Engineer: The target is chloroplastic PsbQ-like protein 3 from lamiids, possibly just one domain of it: MEAISCQQTASGFDFGMTAPEQTLEEAESGIKGHAQSLIQVKELLEAESWNAAQKALRKSSAHLKQDMYTIIQAKPGSERPELRKLYSDLFNSVTRLDYAARDENVPRIWDCYGNVVSALSNILSRL

The starting nanobody, numbered sequentially like the target, is: EVQLVESGGGLVQAGGSLRLSCVASGITFGNTLAAWYRQPPGNERDWVATIYDGSTFYADSVKGRFTVSRDNAKNTLYLQMNSLEPEDTATYYCWDFEDKIWGQGTLVTVSS

The two are predicted to dock like this:
């Protein structure tokens, strides 16, 4: 389901030995641009560039997963369960859009795209 | 200095309408991601509507009743609220994703 993110963080344990760890400051400064990149996939969907749209979805979602994970881990423990649910809702919605684009199902693509924007809007307001 | 100022709130009876405005200064809304949120008394802030480059998106609770729009010439975000219900009572905030700032909000009270 989240193959791109899992592949990027592979090896099970993240001791920071395989890649530089992202700091909270880096995540907070980068998350707006990565969120915009996710939303801008709309342009590729309008152009019916399905393969390019899927690649852009996977790239932006990998960046956002890293940013949001870092930010959520810095939140008070009492807030994390709700934030993890919003995180899951977002990235499950991205996966559904990716599959709709793979299937070239235009009505479902636009329904799924709306769900991505909704889920993104929900979690961004809490971070 | 970046500032968002919401206005247009007030007391309205159920079934009524209001139009909220959010004027930005110190930034330009442009075509970036902007949104309306609301905070009911004693509750957390909830998402209402988002606009990006002319496309609009709504929480299920407001679909068909609320319309978000933007006038870039006036640097203003709008929320047209129709068929208001008591559950819509809240302080309404606009939010610009570019700077992640909140305004003071504008109170909407919907009486039965």
């Amino acid at each position: 389901m989240e193959a791109i993110s899992c592949q990027q963080t592979a090896s099970g344990f993240d001791f920071g030995m395989t890649a530089p760890e992202q700091t909270l400051e880096e995540a907070e400064s980068g998350i707006k641009g990565h969120a915009q990149s996710l939303i801008q996939v709309k342009e590729l969907l309008e152009a019916e560039s399905w393969n390019a749209a899927q690649k852009a979805l996977r790239k932006s979602s990998a960046h956002l997963k890293q940013d949001m994970y870092t930010i959520i881990q810095a939140k008070p423990g009492s807030e994390r369960p709700e934030l993890r649910k919003l995180y899951s809702d977002l990235f499950n919605s991205v996966t559904r859009l990716d599959y709709a684009a793979r299937d070239e199902n235009v009505p479902r693509i636009w329904d799924c795209y709306g769900n991505v924007v909704s889920a993104l809007s929900n979690i961004l307001s809490r971070l | 200095e970046v500032q968002l100022v919401e206005s247009g709130g007030g007391l309205v009876q159920a079934g009524g309408s209001l139009r909220l405005s959010c004027v930005a200064s110190g930034i330009t809304f442009g075509n970036t991601l902007a949104a309306w949120y609301r905070q009911p008394p004693g509750n957390e802030r909830d998402w209402v509507a988002t606009i990006y480059d002319g496309s609009t998106f709504y929480a299920d609770s407001v679909k068909g009743r609320f319309t978000v729009s933007r006038d870039n010439a006036k640097n203003t975000l709008y929320l047209q609220m129709n068929s208001l219900e008591p559950e819509d009572t809240a302080t309404y905030y606009c939010w610009d994703f570019e700077d992640k700032i909140w305004g003071q909000g504008t109170l909407v009270t919907v009486s039965s």

Analyst: However plausible they seem, all the structures and binding effects here are computed, not measured.

Engineer: The first step is Tyr52→Phe, in the binder's CDR2. The tyrosine lies against the target's Ile39 and Gln40. What happens without its hydroxyl?

Analyst: The calculation is indifferent, so the starting sequence remains the working design. The binder shifts, and Phe52 rests on the target's Gln36 and Ile39. The binder's Glu98 exchanges a backbone hydrogen bond to the target's Lys32 for a salt bridge with it. The hydroxyl seems dispensable in this setting.

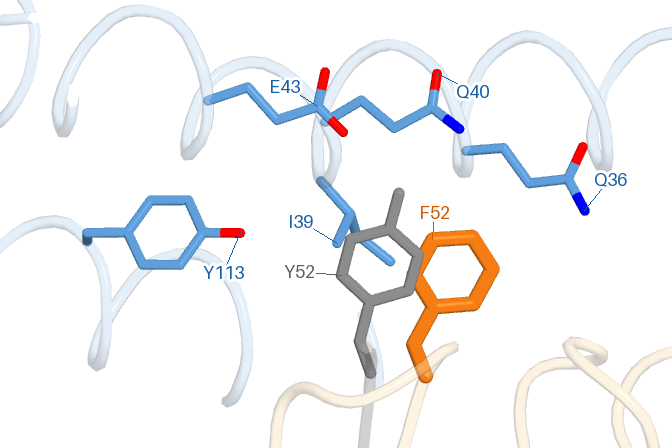
Tyr52→Phe beside the target's Gln36, Ile39 and Gln40, with the old side chain gray, the new one orange and target residues blue. Here and below, any dashes link polar atoms that lie close in one sampled model; a bond that most other predictions lack is treated as absent in the text.

Engineer: What about Tyr52→Ile, replacing that same ring with a branched aliphatic group?

Analyst: Again the calculation has no real preference, and the tyrosine stays. Ile52 keeps the target's Ile39 but not Gln40, while the binder's Tyr37 gains a hydrogen bond to the target's Asn122. A hydrophobic contact with Ile39 may be enough at this stage.

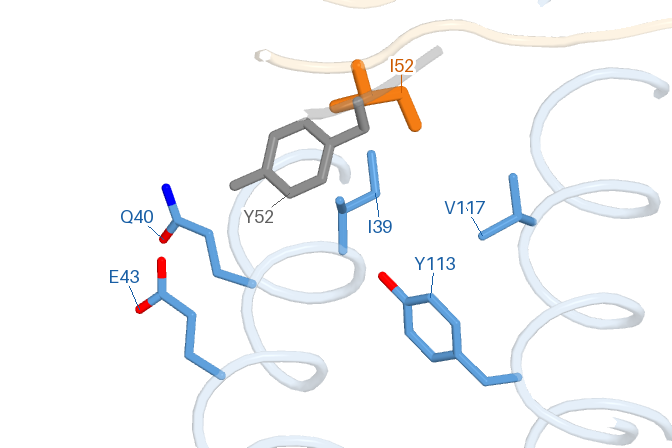
Tyr52→Ile with the target's Ile39, Gln40 and Glu43.

Engineer: Also in CDR2, Phe57 covers the target's Tyr113, Gly114 and Val117. How does Phe57→Met fare?

Analyst: It is disfavored by the calculation. Methionine reaches Gly114 and Val117 but not Tyr113, and the binder's Trp47 loses contact with the target's Ser121. Glycine leaves a flat spot on a helix, which a ring probably covers better than a flexible chain does.

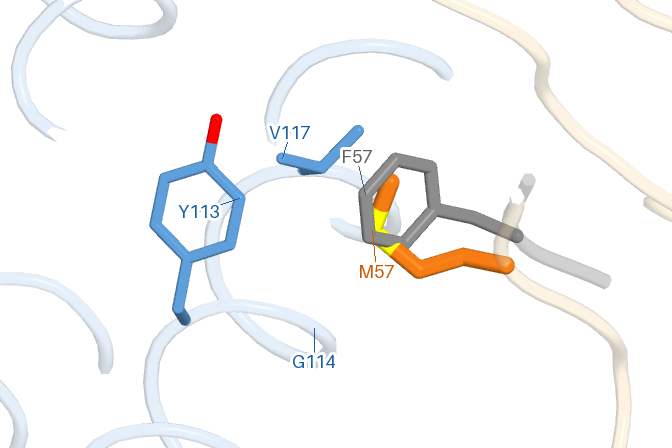
Phe57→Met facing the target's Tyr113, Gly114 and Val117.

Engineer: And Phe57→Leu, over those same three target residues?

Analyst: The calculation disfavors it too, so Phe57 remains. Leucine touches Tyr113 and Val117 but misses Gly114. The binder shifts, bringing its Asp60 near the target's Asp111, a like charge. Both greasy substitutes fall short, which suggests that this patch wants a flat shape as well as hydrophobicity.

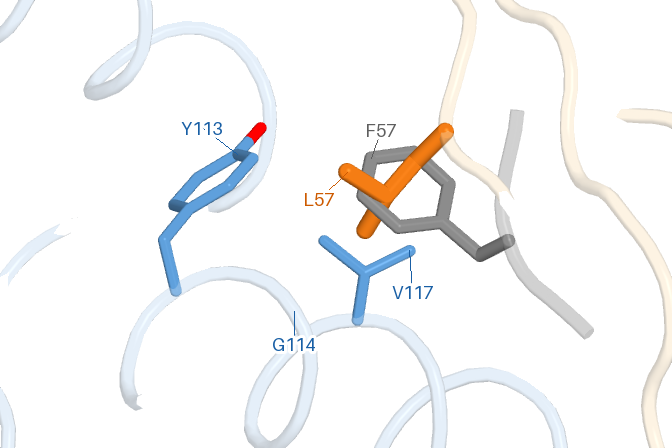
Phe57→Leu against the target's Tyr113, Gly114 and Val117.

Engineer: Tyr52→Arg puts a positive charge where the ring meets the target's Ile39 and Gln40. What is the result?

Analyst: That swap is strongly disfavored and is dropped. No reliable binding arrangement emerges, so there are no new contacts to read. Although the target's Glu43 is nearby, a charged group may be a poor cover for Ile39.

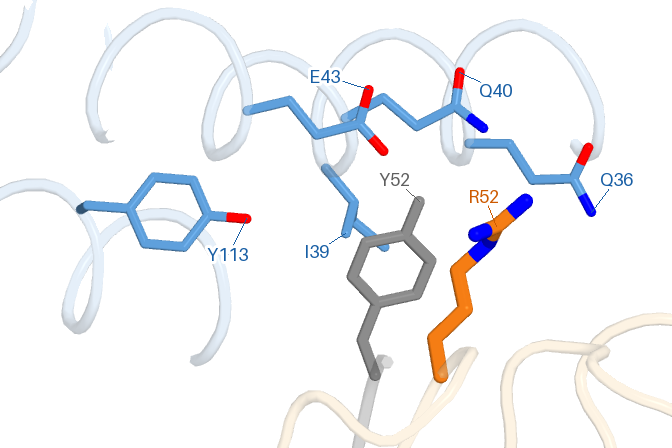
Tyr52→Arg near the target's Ile39, Gln40 and Glu43.

Engineer: In CDR3, Phe97 leans on the target's Leu124 and makes a backbone hydrogen bond to its Lys32. What does Phe97→Asp do?

Analyst: The calculation comes down heavily against it and cannot place the binder with confidence. Aspartate might look like a partner for the lysine, but it removes a large nonpolar surface and would presumably be costly to bury beside Leu124. Phe97 is retained.

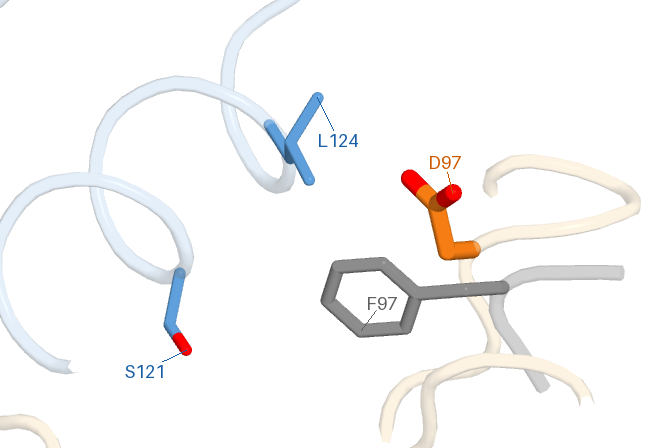
Phe97→Asp with the target's Ser121 and Leu124.

Engineer: Thr28, in CDR1, has no consistent contact with the target. How does Thr28→Ile turn out?

Analyst: It is disfavored, and threonine stays. Isoleucine makes no lasting contact either, so the interface doesn't explain the result. An effect on the loop's shape is possible, but that is a guess.

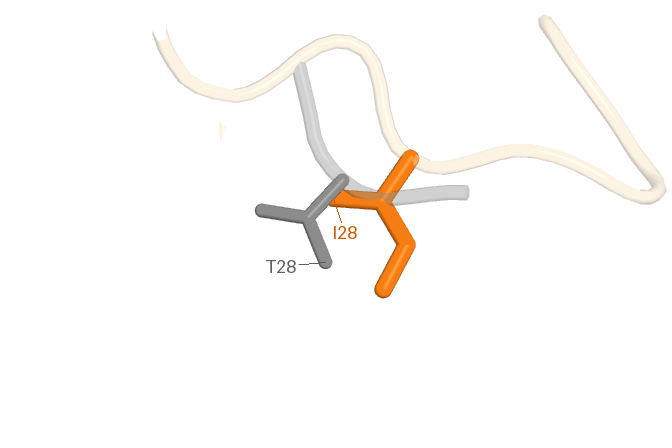
Thr28→Ile, with no target residue close enough to be drawn.

Engineer: Phe57→Tyr adds a hydroxyl to the ring lying on the target's Tyr113, Gly114 and Val117. Where does that lead?

Analyst: This swap is favored by the calculation and enters the working design. Tyr57 sits on Gly114 and Val117, with no steady Tyr113 contact in this model. It preserves the flat ring that methionine and leucine lack. No hydrogen bond from the hydroxyl appears, so the contacts leave its advantage over phenylalanine unexplained.

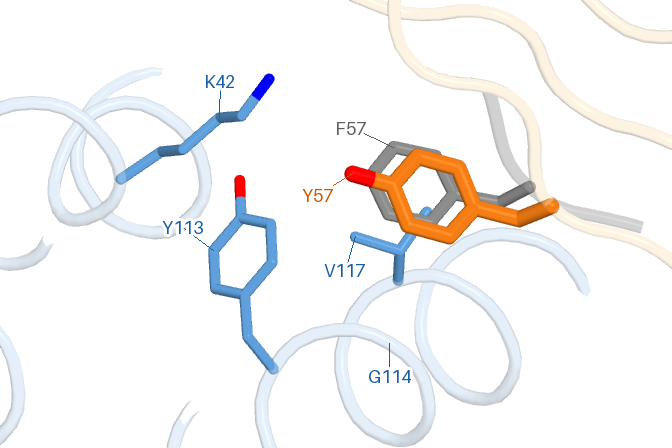
Phe57→Tyr among the target's Lys42, Tyr113, Gly114 and Val117.

Engineer: With Tyr57 in place, the binder's Tyr52 contacts the target's Ile39 and Lys42. What does Tyr52→Ile do in this background?

Analyst: Now it is strongly disfavored, and it isn't kept. Ile52 touches only Ile39. The binder's Leu33 loses Ile39, and its Trp47 loses the target's Ser121 and Asn122, despite some gains at the binder's Tyr37 and Trp95. Tyr52 seems to matter more now that it reaches Lys42, so a swap that is neutral in one design needn't be neutral in another.

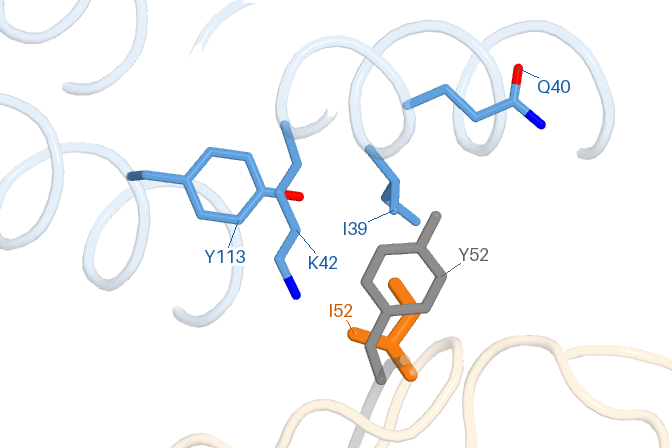
Tyr52→Ile beside the target's Ile39, Gln40 and Lys42.

Engineer: The binder's Trp95, in CDR3, rests against the target's Leu124. What about Trp95→Val?

Analyst: The calculation disfavors it by a wide margin and yields no dependable complex, so Trp95 stays. Valine is hydrophobic but far smaller. It probably cannot reach Leu124, and losing the indole may also unsettle the loop.

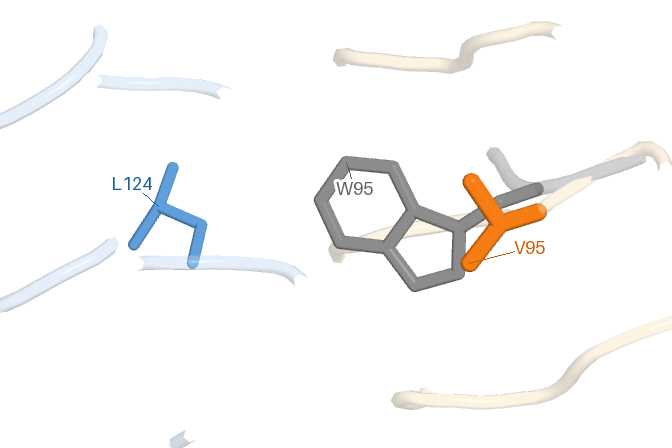
Trp95→Val opposite the target's Leu124.

Engineer: In the working design, Phe97 now touches the target's Lys32, Ala35, Gln36 and Leu124. How does Phe97→Asp fare here?

Analyst: As before, it is heavily disfavored and discarded, with no trustworthy placement of the binder. The same result in two backgrounds suggests that this site needs nonpolar bulk, which a short carboxylate cannot supply.

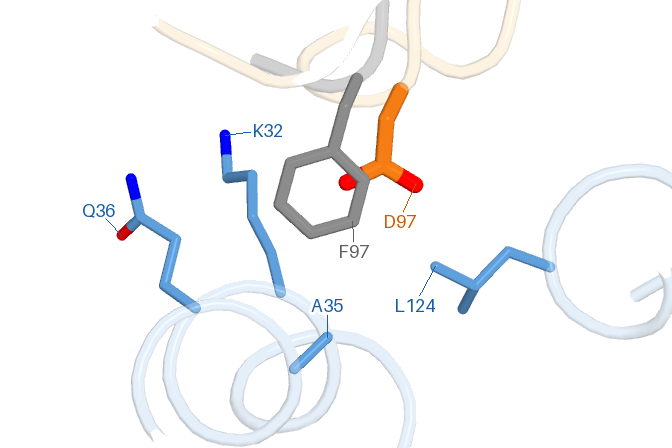
Phe97→Asp amid the target's Lys32, Ala35, Gln36 and Leu124.

Engineer: And Tyr52→Phe alongside Tyr57, with the old ring on the target's Ile39 and Lys42?

Analyst: This time the calculation strongly disfavors it, so Tyr52 remains. The binder moves, Phe52 keeps only Ile39, and the binder's Trp47 comes away from the target's Ser121 and Asn122. Only the hydroxyl is removed, so it may help hold the ring by Lys42 in this background, though no hydrogen bond from it is evident.

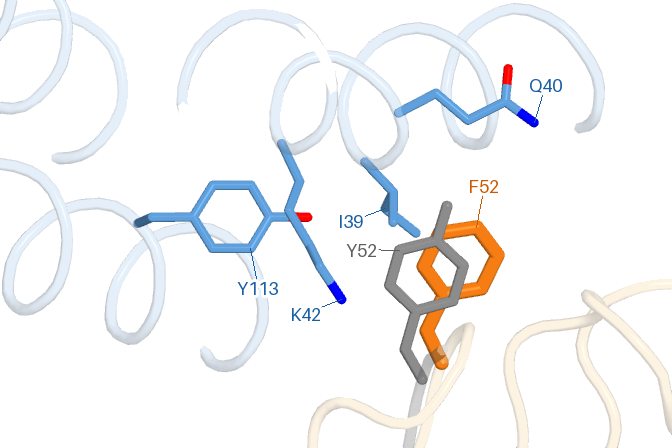
Tyr52→Phe with the target's Ile39, Gln40 and Lys42.

Engineer: What if Tyr52→Pro replaces that same contact with Ile39 and Lys42?

Analyst: It is sharply disfavored and left behind. Proline only grazes Ile39, and the binder's Trp47 loses the target's Asn122. Proline is short and may distort the CDR2 backbone. All three replacements in this background lose the Lys42 contact, which points to a role for the whole tyrosine side chain.

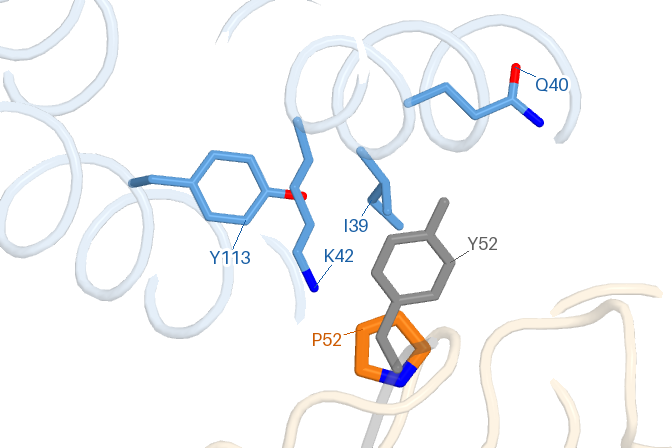
Tyr52→Pro near the target's Ile39, Gln40 and Lys42.

Engineer: Phe97→Leu puts a smaller hydrophobe where the ring meets the target's Lys32, Ala35, Gln36 and Leu124. What comes of it?

Analyst: The calculation strongly favors it, and Leu97 joins Tyr57 in the working design. Leucine keeps Lys32, Ala35 and Gln36 while giving up Leu124, so extra contacts don't account for the gain. It may simply fit more comfortably against Ala35 and the nonpolar stems of the other two side chains.

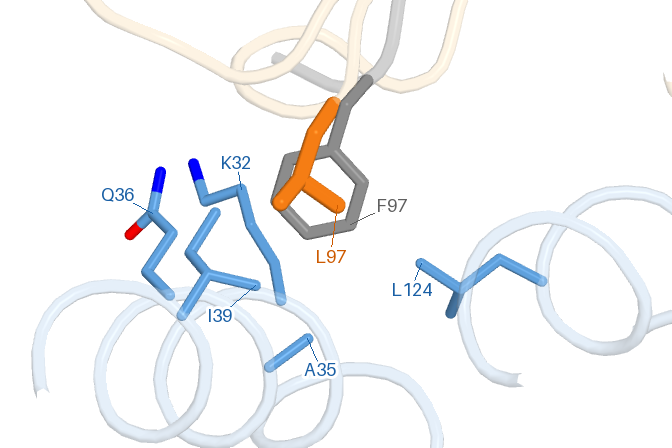
Phe97→Leu among the target's Lys32, Ala35, Gln36, Ile39 and Leu124.

Engineer: Leu97→Gly removes the side chain now lying on the target's Lys32, Ala35 and Gln36. What follows?

Analyst: That is strongly disfavored, so leucine stays. Glycine just brushes Lys32, and farther away the binder's Tyr52 and Asp53 lose contacts with the target's Lys42. Glycine likely leaves a gap and loosens the loop, so the benefit of a smaller residue here has a limit.

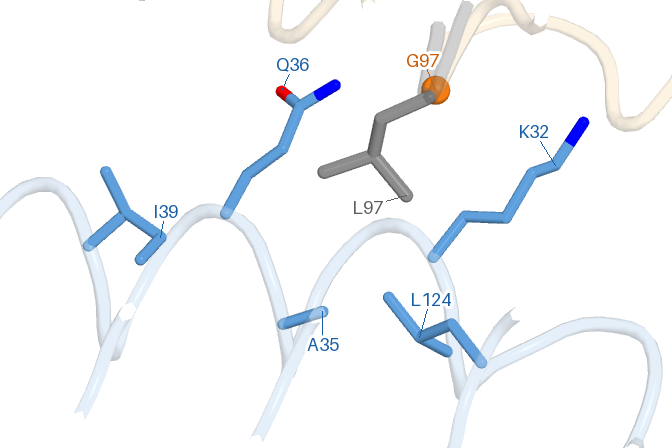
Leu97→Gly facing the target's Lys32, Ala35 and Gln36.

Engineer: Thr32, in the binder's CDR1, only skims the target's Gln36. What does Thr32→Ala change?

Analyst: It is neither favored nor disfavored by the calculation, and Thr32 is kept. Alanine has no regular contact with the target, consistent with a peripheral position that contributes little.

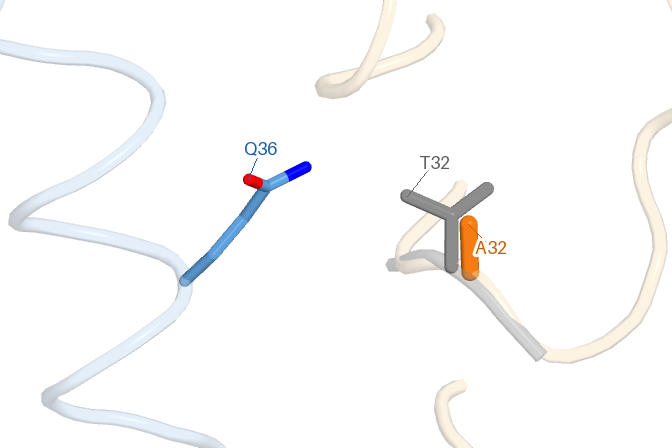
Thr32→Ala next to the target's Gln36.

Engineer: Which design comes out best overall?

Analyst: The one carrying Phe57→Tyr/Phe97→Leu, which the calculation favors far above the start and models with a confident interface. Its sequence is: EVQLVESGGGLVQAGGSLRLSCVASGITFGNTLAAWYRQPPGNERDWVATIYDGSTYYADSVKGRFTVSRDNAKNTLYLQMNSLEPEDTATYYCWDLEDKIWGQGTLVTVSS

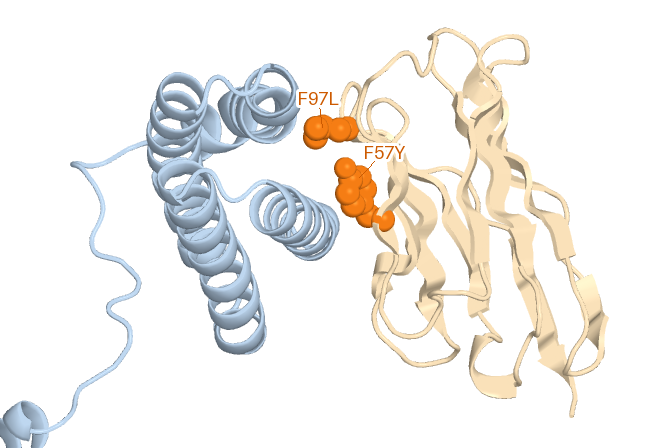
The whole final complex, with the target pale blue, the binder pale orange and the side chains that differ from the start as orange spheres.

Engineer: So what does this target want from a binder?

Analyst: The predictions favor close, largely nonpolar coverage of two helical stretches, Lys32 to Lys42 and Tyr113 to Ser125. On the first, they prefer a medium hydrophobe, leucine, at binder position 97 against the target's Lys32, Ala35 and Gln36, and tyrosine at 52 across its Ile39 and Lys42. On the second, they prefer an aromatic ring at 57, with tyrosine the best tried, covering the target's Tyr113, Gly114 and Val117 in the final model. They also favor a bulky tryptophan at 95 against its Leu124.

Other modelled contacts are untested by swaps. The binder's Leu33 meets the target's Ile39, while framework residues Tyr37, Trp47 and Trp102, with Thr50 of CDR2, line the helix from Val117 to Ser125. The binder's Asp53 and Glu98 form salt bridges with the target's Lys42 and Lys32, respectively.

The predictions argue against aspartate or glycine at binder position 97, valine at 95, aliphatic chains at 57 and isoleucine at 28. At 52, they disfavor arginine in the starting design and, once Tyr57 is present, every replacement tried.